# An antibody Fv against 2-phospho-L-lactate transferase

The target was an archaeal 2-phospho-L-lactate transferase, possibly a single domain of the enzyme.

Target sequence: MEEAEPTPGLIESILEAEAVVVCPSNPIVSIGPILSVKGVREALLRSEAKKIAISPIVAGRPIKGPADKLMRGLGLEVSAYSVAKLYSDFLDVFIIDQADIDEKDRIERLGIKVISTNTIMRDLKDKVNLAKVVIEQVRGSRNQIL

The binder was an antibody Fv, made of heavy and light variable domains.

Starting design: VH: DVQLQESGPSLVKPSQTLSLTCSVTGDSISSDWWSWIRKFPGNRLEYMGFVNIGGSAYYNPSLKSRISITRDTSKNQYYLDLNSVTTEDTATYYCANYDLLYWGQGTLVTVSA VL: DIVLTQSPATLSVTPGNSVSLSCRASQSIEYKLHWYQQKSHESPRLLIKYILRRYSGIPSRFSGSGSGTDFTLSINSVETEDFGMYFCQQSYDLNFTFGGGTKLEIK

This is the structural model for those sequences.
């Protein structure tokens, strides 16, 4: 598949960041195209930033949207583990819902630290609590969100 | 913890089929892809192929006409069959997951008359 | 096949000294280069994935660098438990290949 060229400054921003946060978006149609941009995955790998992602899957279902249908169509297990594998070349920390705690050991064997918490953001309190968990994994002043 | 263990004969005669079993504990074989690798005398490693979640396999082109990798999810095992062996197939055989993170102990198979 | 050429074939070192092991690919494999250690009568053990990511439990004296076709495994202050074989492996295509190995031995 032909790679897209990065926008000016994107690679430099990744390499200069203190943290990169991958939002709990669809890994196939939302995050996937970003990661397919030429040089982006290698920059994430080489960056000294902490690379943190939040699982878009809870108990075998996406929080929003059709990620489950898309993952099944690609022959992937619909699970936090499968998403962690898709990011395993660069990811340092994966935040999963408490409902998926049984997957923790399997994900950690990929070399990724796992934090479990409530990842379902029903209201502002839930959003603030999840943001606090993310911030606790970050050291320093700069962040890069995908 | 995931553990893999090879089992099968340690001696096979030329022209016969070498058949090995990998028993997996601590994880379901349905959750990953699974590989066979061999190490020849002289420390050369050769990747032989894998079987995926759907039961389809990939084979090293150098072995394609002689190799079969299959699985039995009910026994949590997967298998290597290598047909028409010669003394050049003498090696230590390893099972491993696709990402090569977990390896079995290895089993030496000698092909000799 | 993508050929991985490791050098030197044997490297003799006094414990406490540092060494570098080379792996060269016959074509670009981007960043998809991994390093394994194998001691006598043991299975290969993953040290480093993707050029530079140390696997869980691997001491910080192991580090990796390189890109494209030229890759290096560095061991700072070699310890007696580090002696053994070291292999590079590429995952750029489905036909994984391994280097011929470097034997690290006591001087």
């Amino acid at each position: 598949m032909e790679e897209a060229e990065p926008t000016p400054g994107l690679i430099e921003s990744i390499l200069e960041a203190e943290a990169v946060v991958v939002c709990p978006s669809n890994p196939i149609v939302s995050i996937g195209p970003i990661l397919s941009v030429k040089g982006v995955r290698e920059a994430l790998l080489r960056s000294e930033a902490k690379k943190i992602a939040i699982s878009p899957i809870v108990a075998g279902r996406p929080i929003k949207g059709p990620a489950d249908k898309l993952m099944r169509g690609l022959g992937l297990e619909v699970s936090a583990y499968s998403v962690a594998k898709l990011y395993s070349d660069f990811l340092d920390v994966f935040i999963i819902d408490q409902a998926d705690i049984d997957e923790k050991d399997r994900i950690e064997r990929l070399g990724i630290k796992v934090i479990s918490t409530n990842t379902i953001m029903r209201d502002l309190k839930d959003k603030v609590n999840l943001a606090k968990v993310v911030i606790e994994q970050v050291r320093g002043s700069r962040n890069q969100i995908l | 913890d995931v553990q893999l263990q090879e089992s099968g004969p340690s001696l096979v005669k030329p022209s016969q089929t070498l058949s090995l079993t990998c028993s997996v504990t601590g994880d379901s074989i349905s959750s990953d892809w699974w590989s066979w690798i061999r190490k020849f005398p002289g420390n050369r490693l050769e990747y032989m192929g894998f079987v995926n979640i759907g039961g389809s396999a990939y084979y090293n082109p150098s072995l394609k006409s002689r190799i079969s990798i299959t699985r039995d999810t009910s026994k949590n095992q997967y298998y290597l069959d290598l047909n028409s062996v010669t003394t050049e197939d003498t090696a230590t055989y390893y099972c491993a997951n696709y990402d090569l993170l977990y390896w079995g102990q290895g089993t030496l198979v000698t092909v000799s008359a | 096949d993508i050929v991985l050429t490791q050098s030197p074939a044997t490297l003799s070192v006094t414990p406490g000294n540092s060494v570098s092991l080379s792996c060269r690919a016959s074509q670009s494999i981007e960043y998809k280069l991994h390093w394994y250690q194998q001691k006598s009568h043991e299975s290969p053990r993953l040290l480093i994935k993707y050029i530079l990511r140390r696997y869980s439990g691997i001491p910080s004296r192991f580090s990796g660098s390189g890109s494209g076709t030229d890759f290096t495994l560095s061991i700072n202050s070699v310890e007696t438990e580090d002696f053994g074989m070291y292999f590079c492996q590429q995952s750029y295509d489905l036909n994984f290949t391994f280097g011929g190995g470097t034997k690290l031995e006591i001087k």

The site combined helical residues, among them L45, R46, K85, R106 and R109, with loops at G75–V78 and D89–D92. Binder residues carry the prefix H: or L: for the heavy or light chain, and target residues have no prefix. Numbering is sequential along each chain and follows no antibody scheme.

All structures and binding effects described here were computed, not measured. Each design was built on, and compared with, the best one so far, called the reference.

## K85 and the L45/D89 patch

The edit H:D99E, in CDR-H3, was predicted to improve affinity for the target. The aspartate had formed a salt bridge with K85, and glutamate kept it with a side chain one methylene longer. Elsewhere, H:S31 came to rest against E77, H:D32 against Y81, and L:K49 gained a hydrogen bond to the backbone of L110. The extra reach may have let the Fv settle differently, since the bridge itself was not new. This design became the reference.

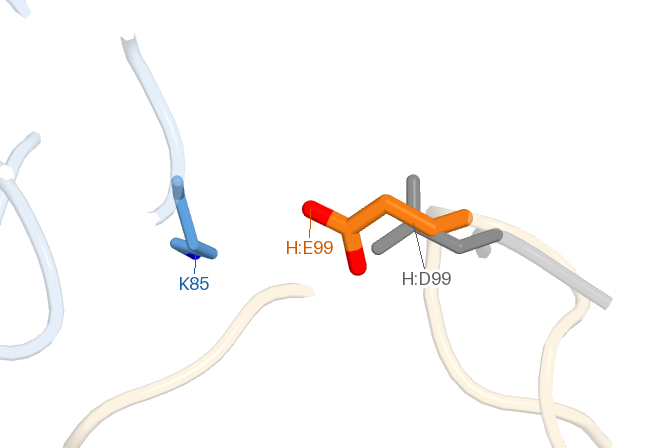
H:D99E beside K85, with the old side chain in gray, the new one in orange and the target in blue. Only one of the repeated predictions is pictured each time, with dashes for its possible hydrogen bonds; the discussion ignores those that don't recur across predictions.

In this binder, L:Y50P sharply reduced predicted binding. The CDR-L2 tyrosine had lain against L45 and D89, whereas the proline variant could not be placed reliably on the target. Proline lacks the broad aromatic face and also restricts the backbone, so lost packing, a distorted loop or both could have been responsible. The tyrosine stayed.

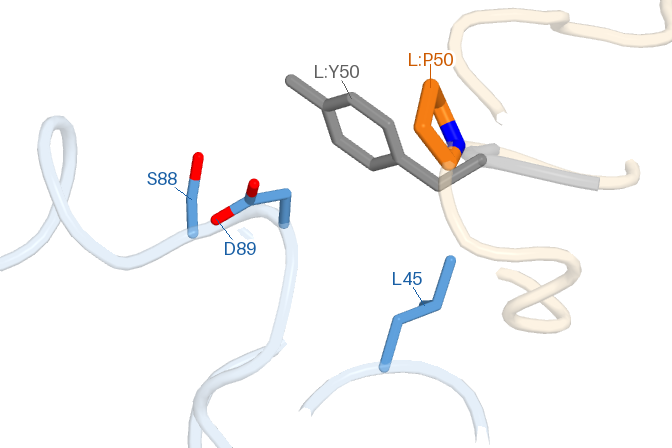
L:Y50P near L45, S88 and D89, with the variant laid onto the reference pose.

## The G75–E77 loop and the periphery

The binder bearing H:I53T + H:G54Y + H:L101I was predicted to engage the target more tightly than the reference did. In CDR-H2, H:I53 had leaned on G75, L76 and E77. Threonine kept the E77 contact and added a hydrogen bond to the G75 backbone. H:G54 had made no lasting contact, but tyrosine there lay against R72, G75 and L76 and hydrogen-bonded to the L76 backbone. In CDR-H3, H:I101 touched L110 just as the leucine had.

H:W33 also gained packing against G75 and L76. Meanwhile, the H:E99 salt bridge disappeared, along with the H:S31 packing and L:K49 hydrogen bond gained earlier. A glycine leaves the target's backbone accessible, so covering this loop with rings and polar groups plausibly outweighed those losses, although no edit was tested alone. All three were carried into the new reference.

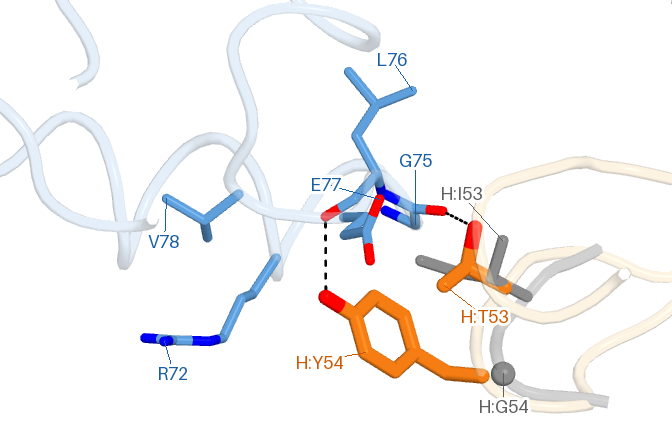
H:I53T and H:G54Y beside R72 and the G75–V78 loop.

Incorporating L:L33V + L:Y92E + L:F96L made little difference to predicted affinity. The first position lies in CDR-L1 and the others in CDR-L3, and none held a steady contact with the target before or after. L:R53 picked up a hydrogen bond to the D89 backbone without evident benefit. The edits were not kept.

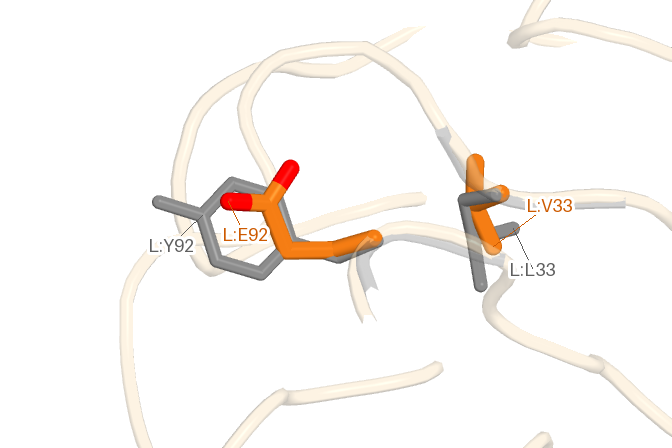
L:L33V and L:Y92E, with no target residue close enough to be drawn.

With the reference as the baseline, L:Y92E alone kept predicted affinity about level. Neither tyrosine nor glutamate engaged the target, which probably explains why exchanging an aromatic ring for a negative charge mattered so little. The reference was unchanged.

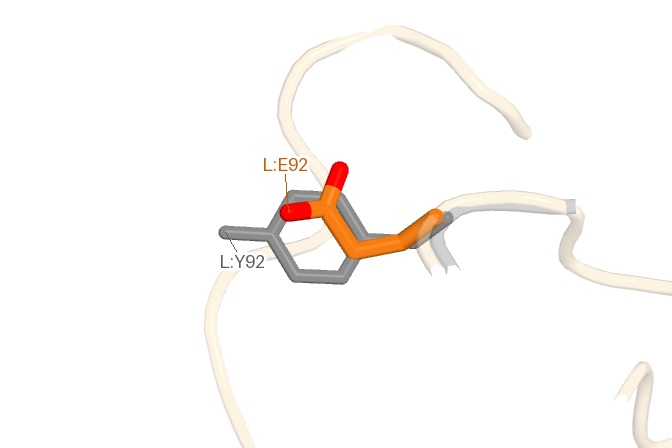
L:Y92E, with no target residue near enough to appear.

The combination H:S31W + H:T53N + H:E99N was flagged for a large loss of predicted affinity. In CDR-H1, H:S31 had hydrogen-bonded to E77 and R106, and tryptophan traded those bonds for packing along G75–E77. H:N53 retained the bond to the G75 backbone but lost the packing on E77. H:E99 had only grazed K85 by this stage, and asparagine made no stable contact.

H:W33 also lost its packing on G75 and L76 and its hydrogen bond to the G75 backbone. One reading is that the new tryptophan displaced the existing one from the loop, but the three effects could not be separated. All three edits were dropped.

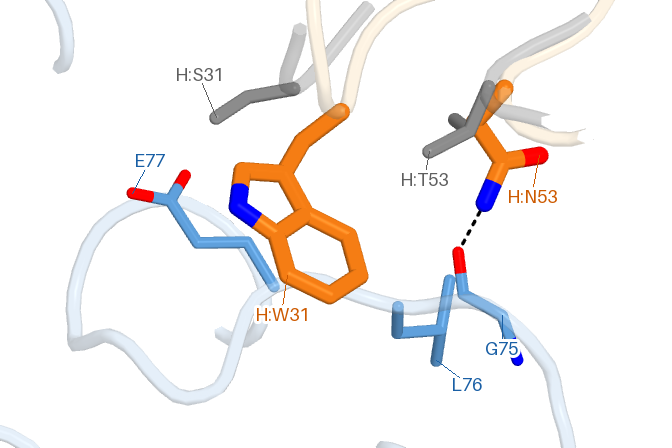
H:S31W and H:T53N beside G75, L76 and E77, with the earlier binder laid onto the new pose.

The edit H:A57T was predicted to leave affinity essentially as it was. Although this position belongs to CDR-H2, neither alanine nor threonine made steady contact, so the added hydroxyl apparently had no partner on the target. Alanine was retained.

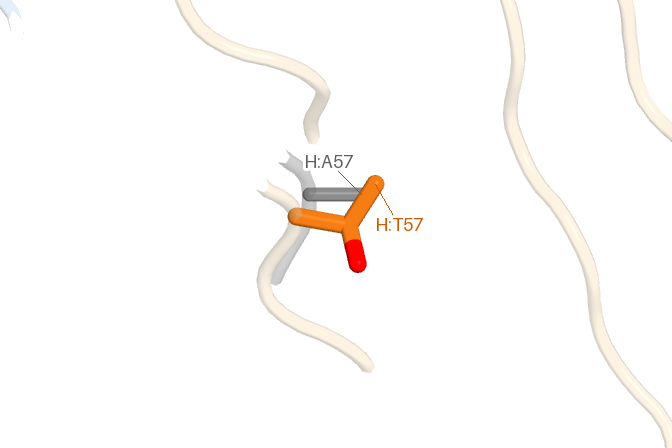
H:A57T, with no target residue within drawing range.

In this binder, H:Y54H + H:Y102L + L:Y55F reduced predicted binding. The smaller H:H54 touched only G75, giving up R72, L76 and the backbone hydrogen bond. In CDR-H3, H:L102 still rested on R109 but could not hydrogen-bond to it as tyrosine had. In CDR-L2, L:F55 lost the tyrosine's bond to the R109 backbone and lay against L110 and G111 instead.

H:W33 again lost its hold on G75 and L76, while H:D27 gained packing on R106. The design thus thinned the contacts at both the loop and R109, and either could have contributed. It was set aside.

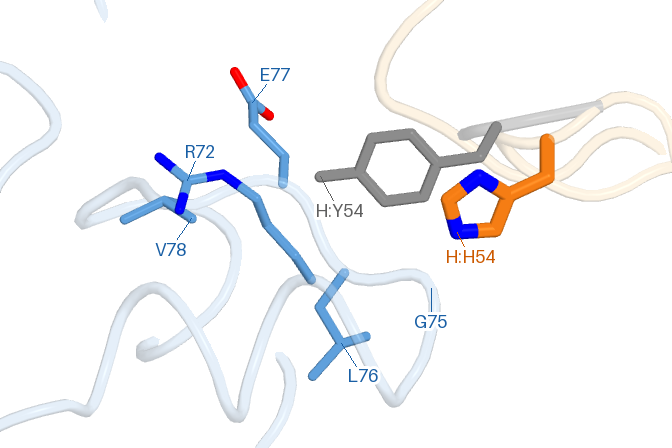
H:Y54H beside R72 and the G75–V78 loop.

## CDR-L1 and CDR-L2 around L45 and D89

The binder bearing L:Y31K was predicted to engage the target far less tightly than the reference did. This CDR-L1 tyrosine had spread across R41, E42, L45 and D89, with hydrogen bonds to R41 and D89. Lysine gave no dependable pose. Although E42 and D89 might seem to invite a positive charge, R41 and R46 are also close, and a flexible, charged chain is probably a poor cover for L45. The tyrosine stayed.

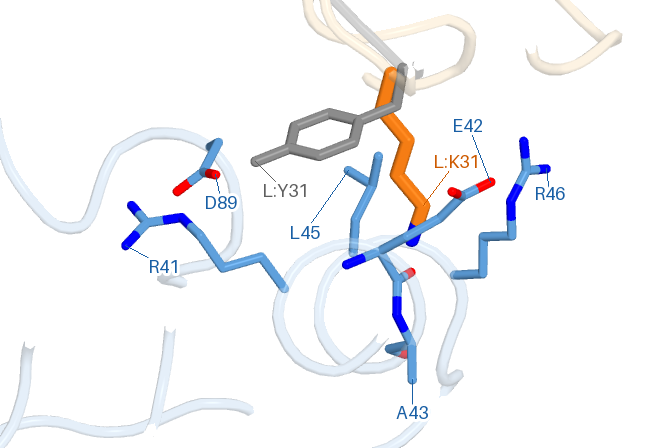
L:Y31K near R41, E42, L45, R46 and D89, with the variant laid onto the reference pose.

Incorporating L:Y31I + L:L52I + L:Y55F left predicted affinity roughly unaltered. L:I31 lost the tyrosine's hydrogen bonds and its reach to R41, but still packed against E42, L45 and D89. In CDR-L2, L:I52 kept the leucine's contact with L45 and added R46. L:F55 gave up the bond to the R109 backbone and only brushed R109, L110 and G111.

L:R53 gained hydrogen bonds to the backbones of S88 and D89. Gains may have offset losses, but the result suggested that nonpolar packing at L:31 could do much of the tyrosine's work, and that the L:Y55 hydroxyl was dispensable in this setting. The edits were not adopted.

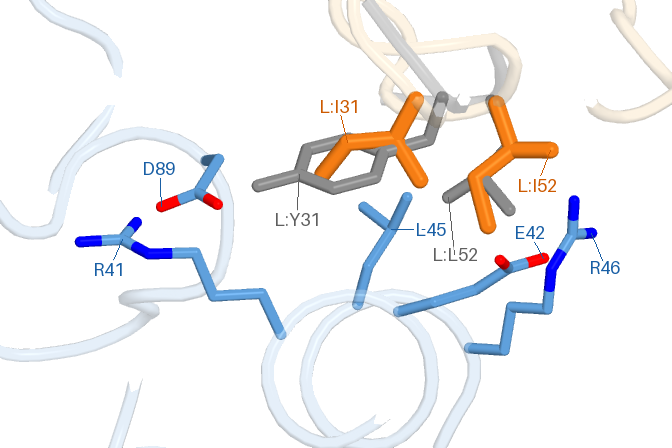
L:Y31I and L:L52I beside R41, E42, L45, R46 and D89.

With the reference as the baseline, L:L52W greatly lowered predicted affinity. Like isoleucine, tryptophan touched both L45 and R46, where leucine had touched L45 alone. This time, however, the backbone of framework residue L:G66 lost its hydrogen bond to R46, while H:S31 gained packing on E77. The bulky indole may have crowded R46 in a space better suited to a compact aliphatic side chain. Leucine was kept.

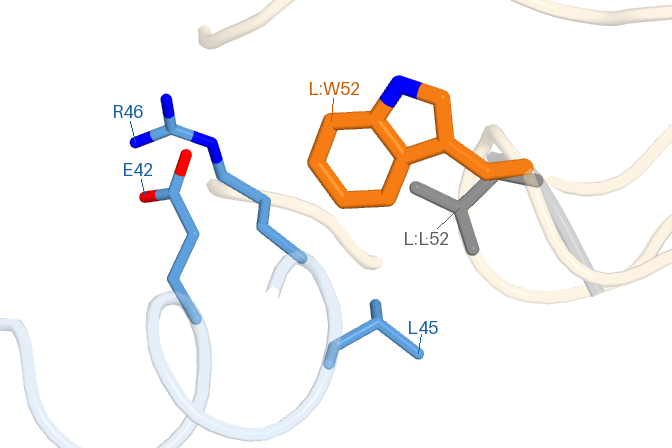
L:L52W beside E42, L45 and R46.

The edit L:R53G was flagged for a steep drop in predicted affinity. This CDR-L2 arginine had packed against L45, D89 and F90, hydrogen-bonded to the backbones of F90 and L91, and formed a salt bridge with D92. Glycine removed the side chain responsible, and no convincing pose emerged. The edit was discarded.

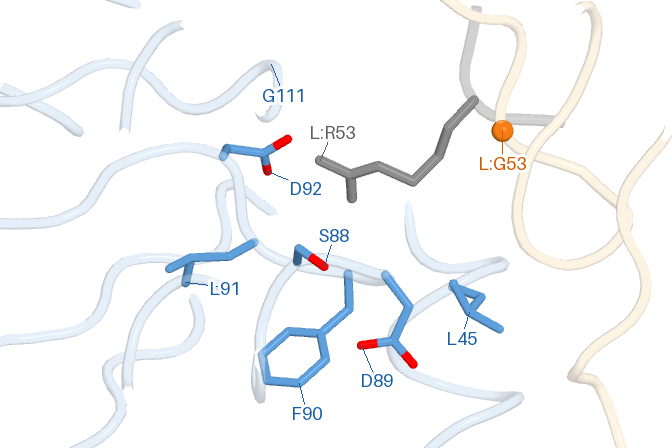
L:R53G near L45, the S88–D92 stretch and G111.

The edit L:R53H was predicted to weaken affinity severely, and it also yielded no trustworthy pose. Histidine can donate hydrogen bonds, but it is shorter than arginine and mostly uncharged at neutral pH. Together with the glycine result, this suggested that the site needed arginine's reach and charged guanidinium to engage both the loop backbone and D92. Arginine remained.

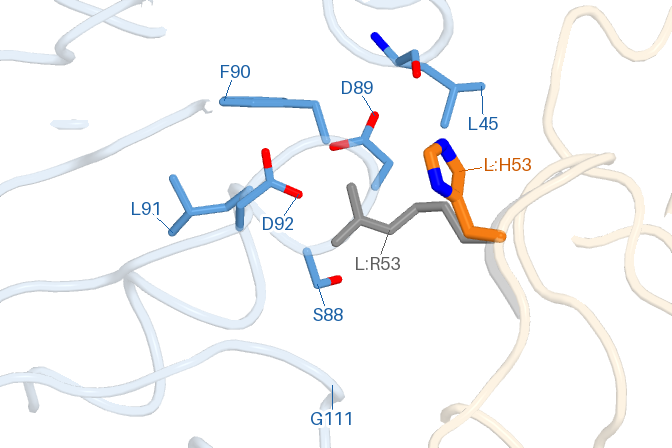
L:R53H near L45, the S88–D92 stretch and G111, with the variant laid onto the reference pose.

In this binder, L:Y31H reduced predicted binding, though less than lysine had. Histidine kept the packing on L45 and D89 and the hydrogen bond to D89, but lost R41 and E42. H:D27 lost its salt bridge with R106, and L:R53 gained bonds to the S88 and D89 backbones. Because isoleucine had been tolerated without hydrogen bonding, albeit alongside other edits, broad nonpolar coverage seemed more important here than the bond to D89. The reference stood.

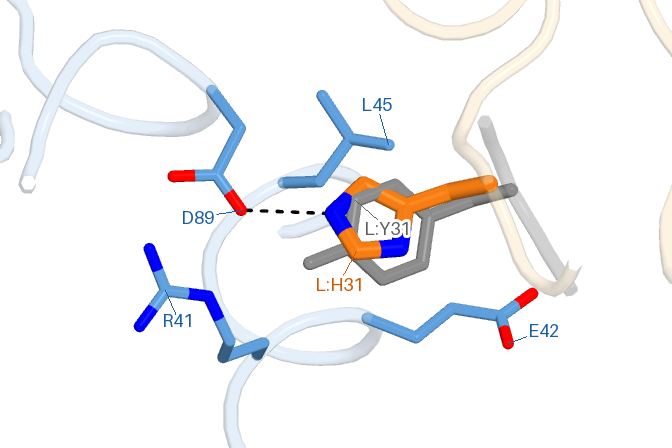
L:Y31H beside R41, E42, L45 and D89.

## The interface as a whole

The best design overall carried H:I53T + H:G54Y + H:D99E + H:L101I, with the light chain unchanged. Its predicted binding was far better than that of the starting design, and its modelled interface was moderately confident.

Final design: VH: DVQLQESGPSLVKPSQTLSLTCSVTGDSISSDWWSWIRKFPGNRLEYMGFVNTYGSAYYNPSLKSRISITRDTSKNQYYLDLNSVTTEDTATYYCANYELIYWGQGTLVTVSA VL: DIVLTQSPATLSVTPGNSVSLSCRASQSIEYKLHWYQQKSHESPRLLIKYILRRYSGIPSRFSGSGSGTDFTLSINSVETEDFGMYFCQQSYDLNFTFGGGTKLEIK

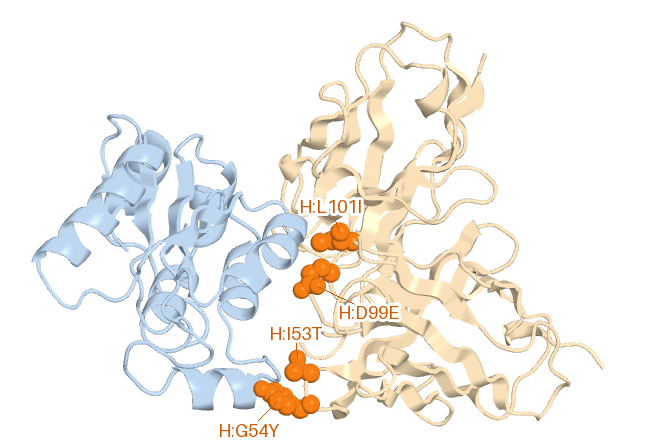
The whole final complex, with the target in pale blue, the binder in pale orange and the side chains that differ from the start as orange spheres.

Around L45 and D89, the predictions favored arginine at L:53 to reach the F90–D92 loop, tyrosine at L:50, and tyrosine or perhaps another hydrophobic residue at L:31. L:52 suited a compact aliphatic side chain that left R46 free to meet L:G66.

At G75–E77, they favored aromatic cover and backbone hydrogen bonds from H:W33, H:T53 and H:Y54, with a small polar H:S31 alongside. The basic residues were met by acids, with H:D32 at K85 and H:D27 at R106 and R109, though neither was edited. H:Y102 engaged R109, and H:I101 covered L110. Glutamate was preferred to aspartate at H:99 when tested, although its salt bridge did not persist.

The predictions argued against proline at L:50, glycine or histidine at L:53, lysine or histidine at L:31, tryptophan at L:52, and combinations that pulled H:W33 off the loop. The edits tried at positions without target contact, H:57, L:33, L:92 and L:96, offered no predicted gain.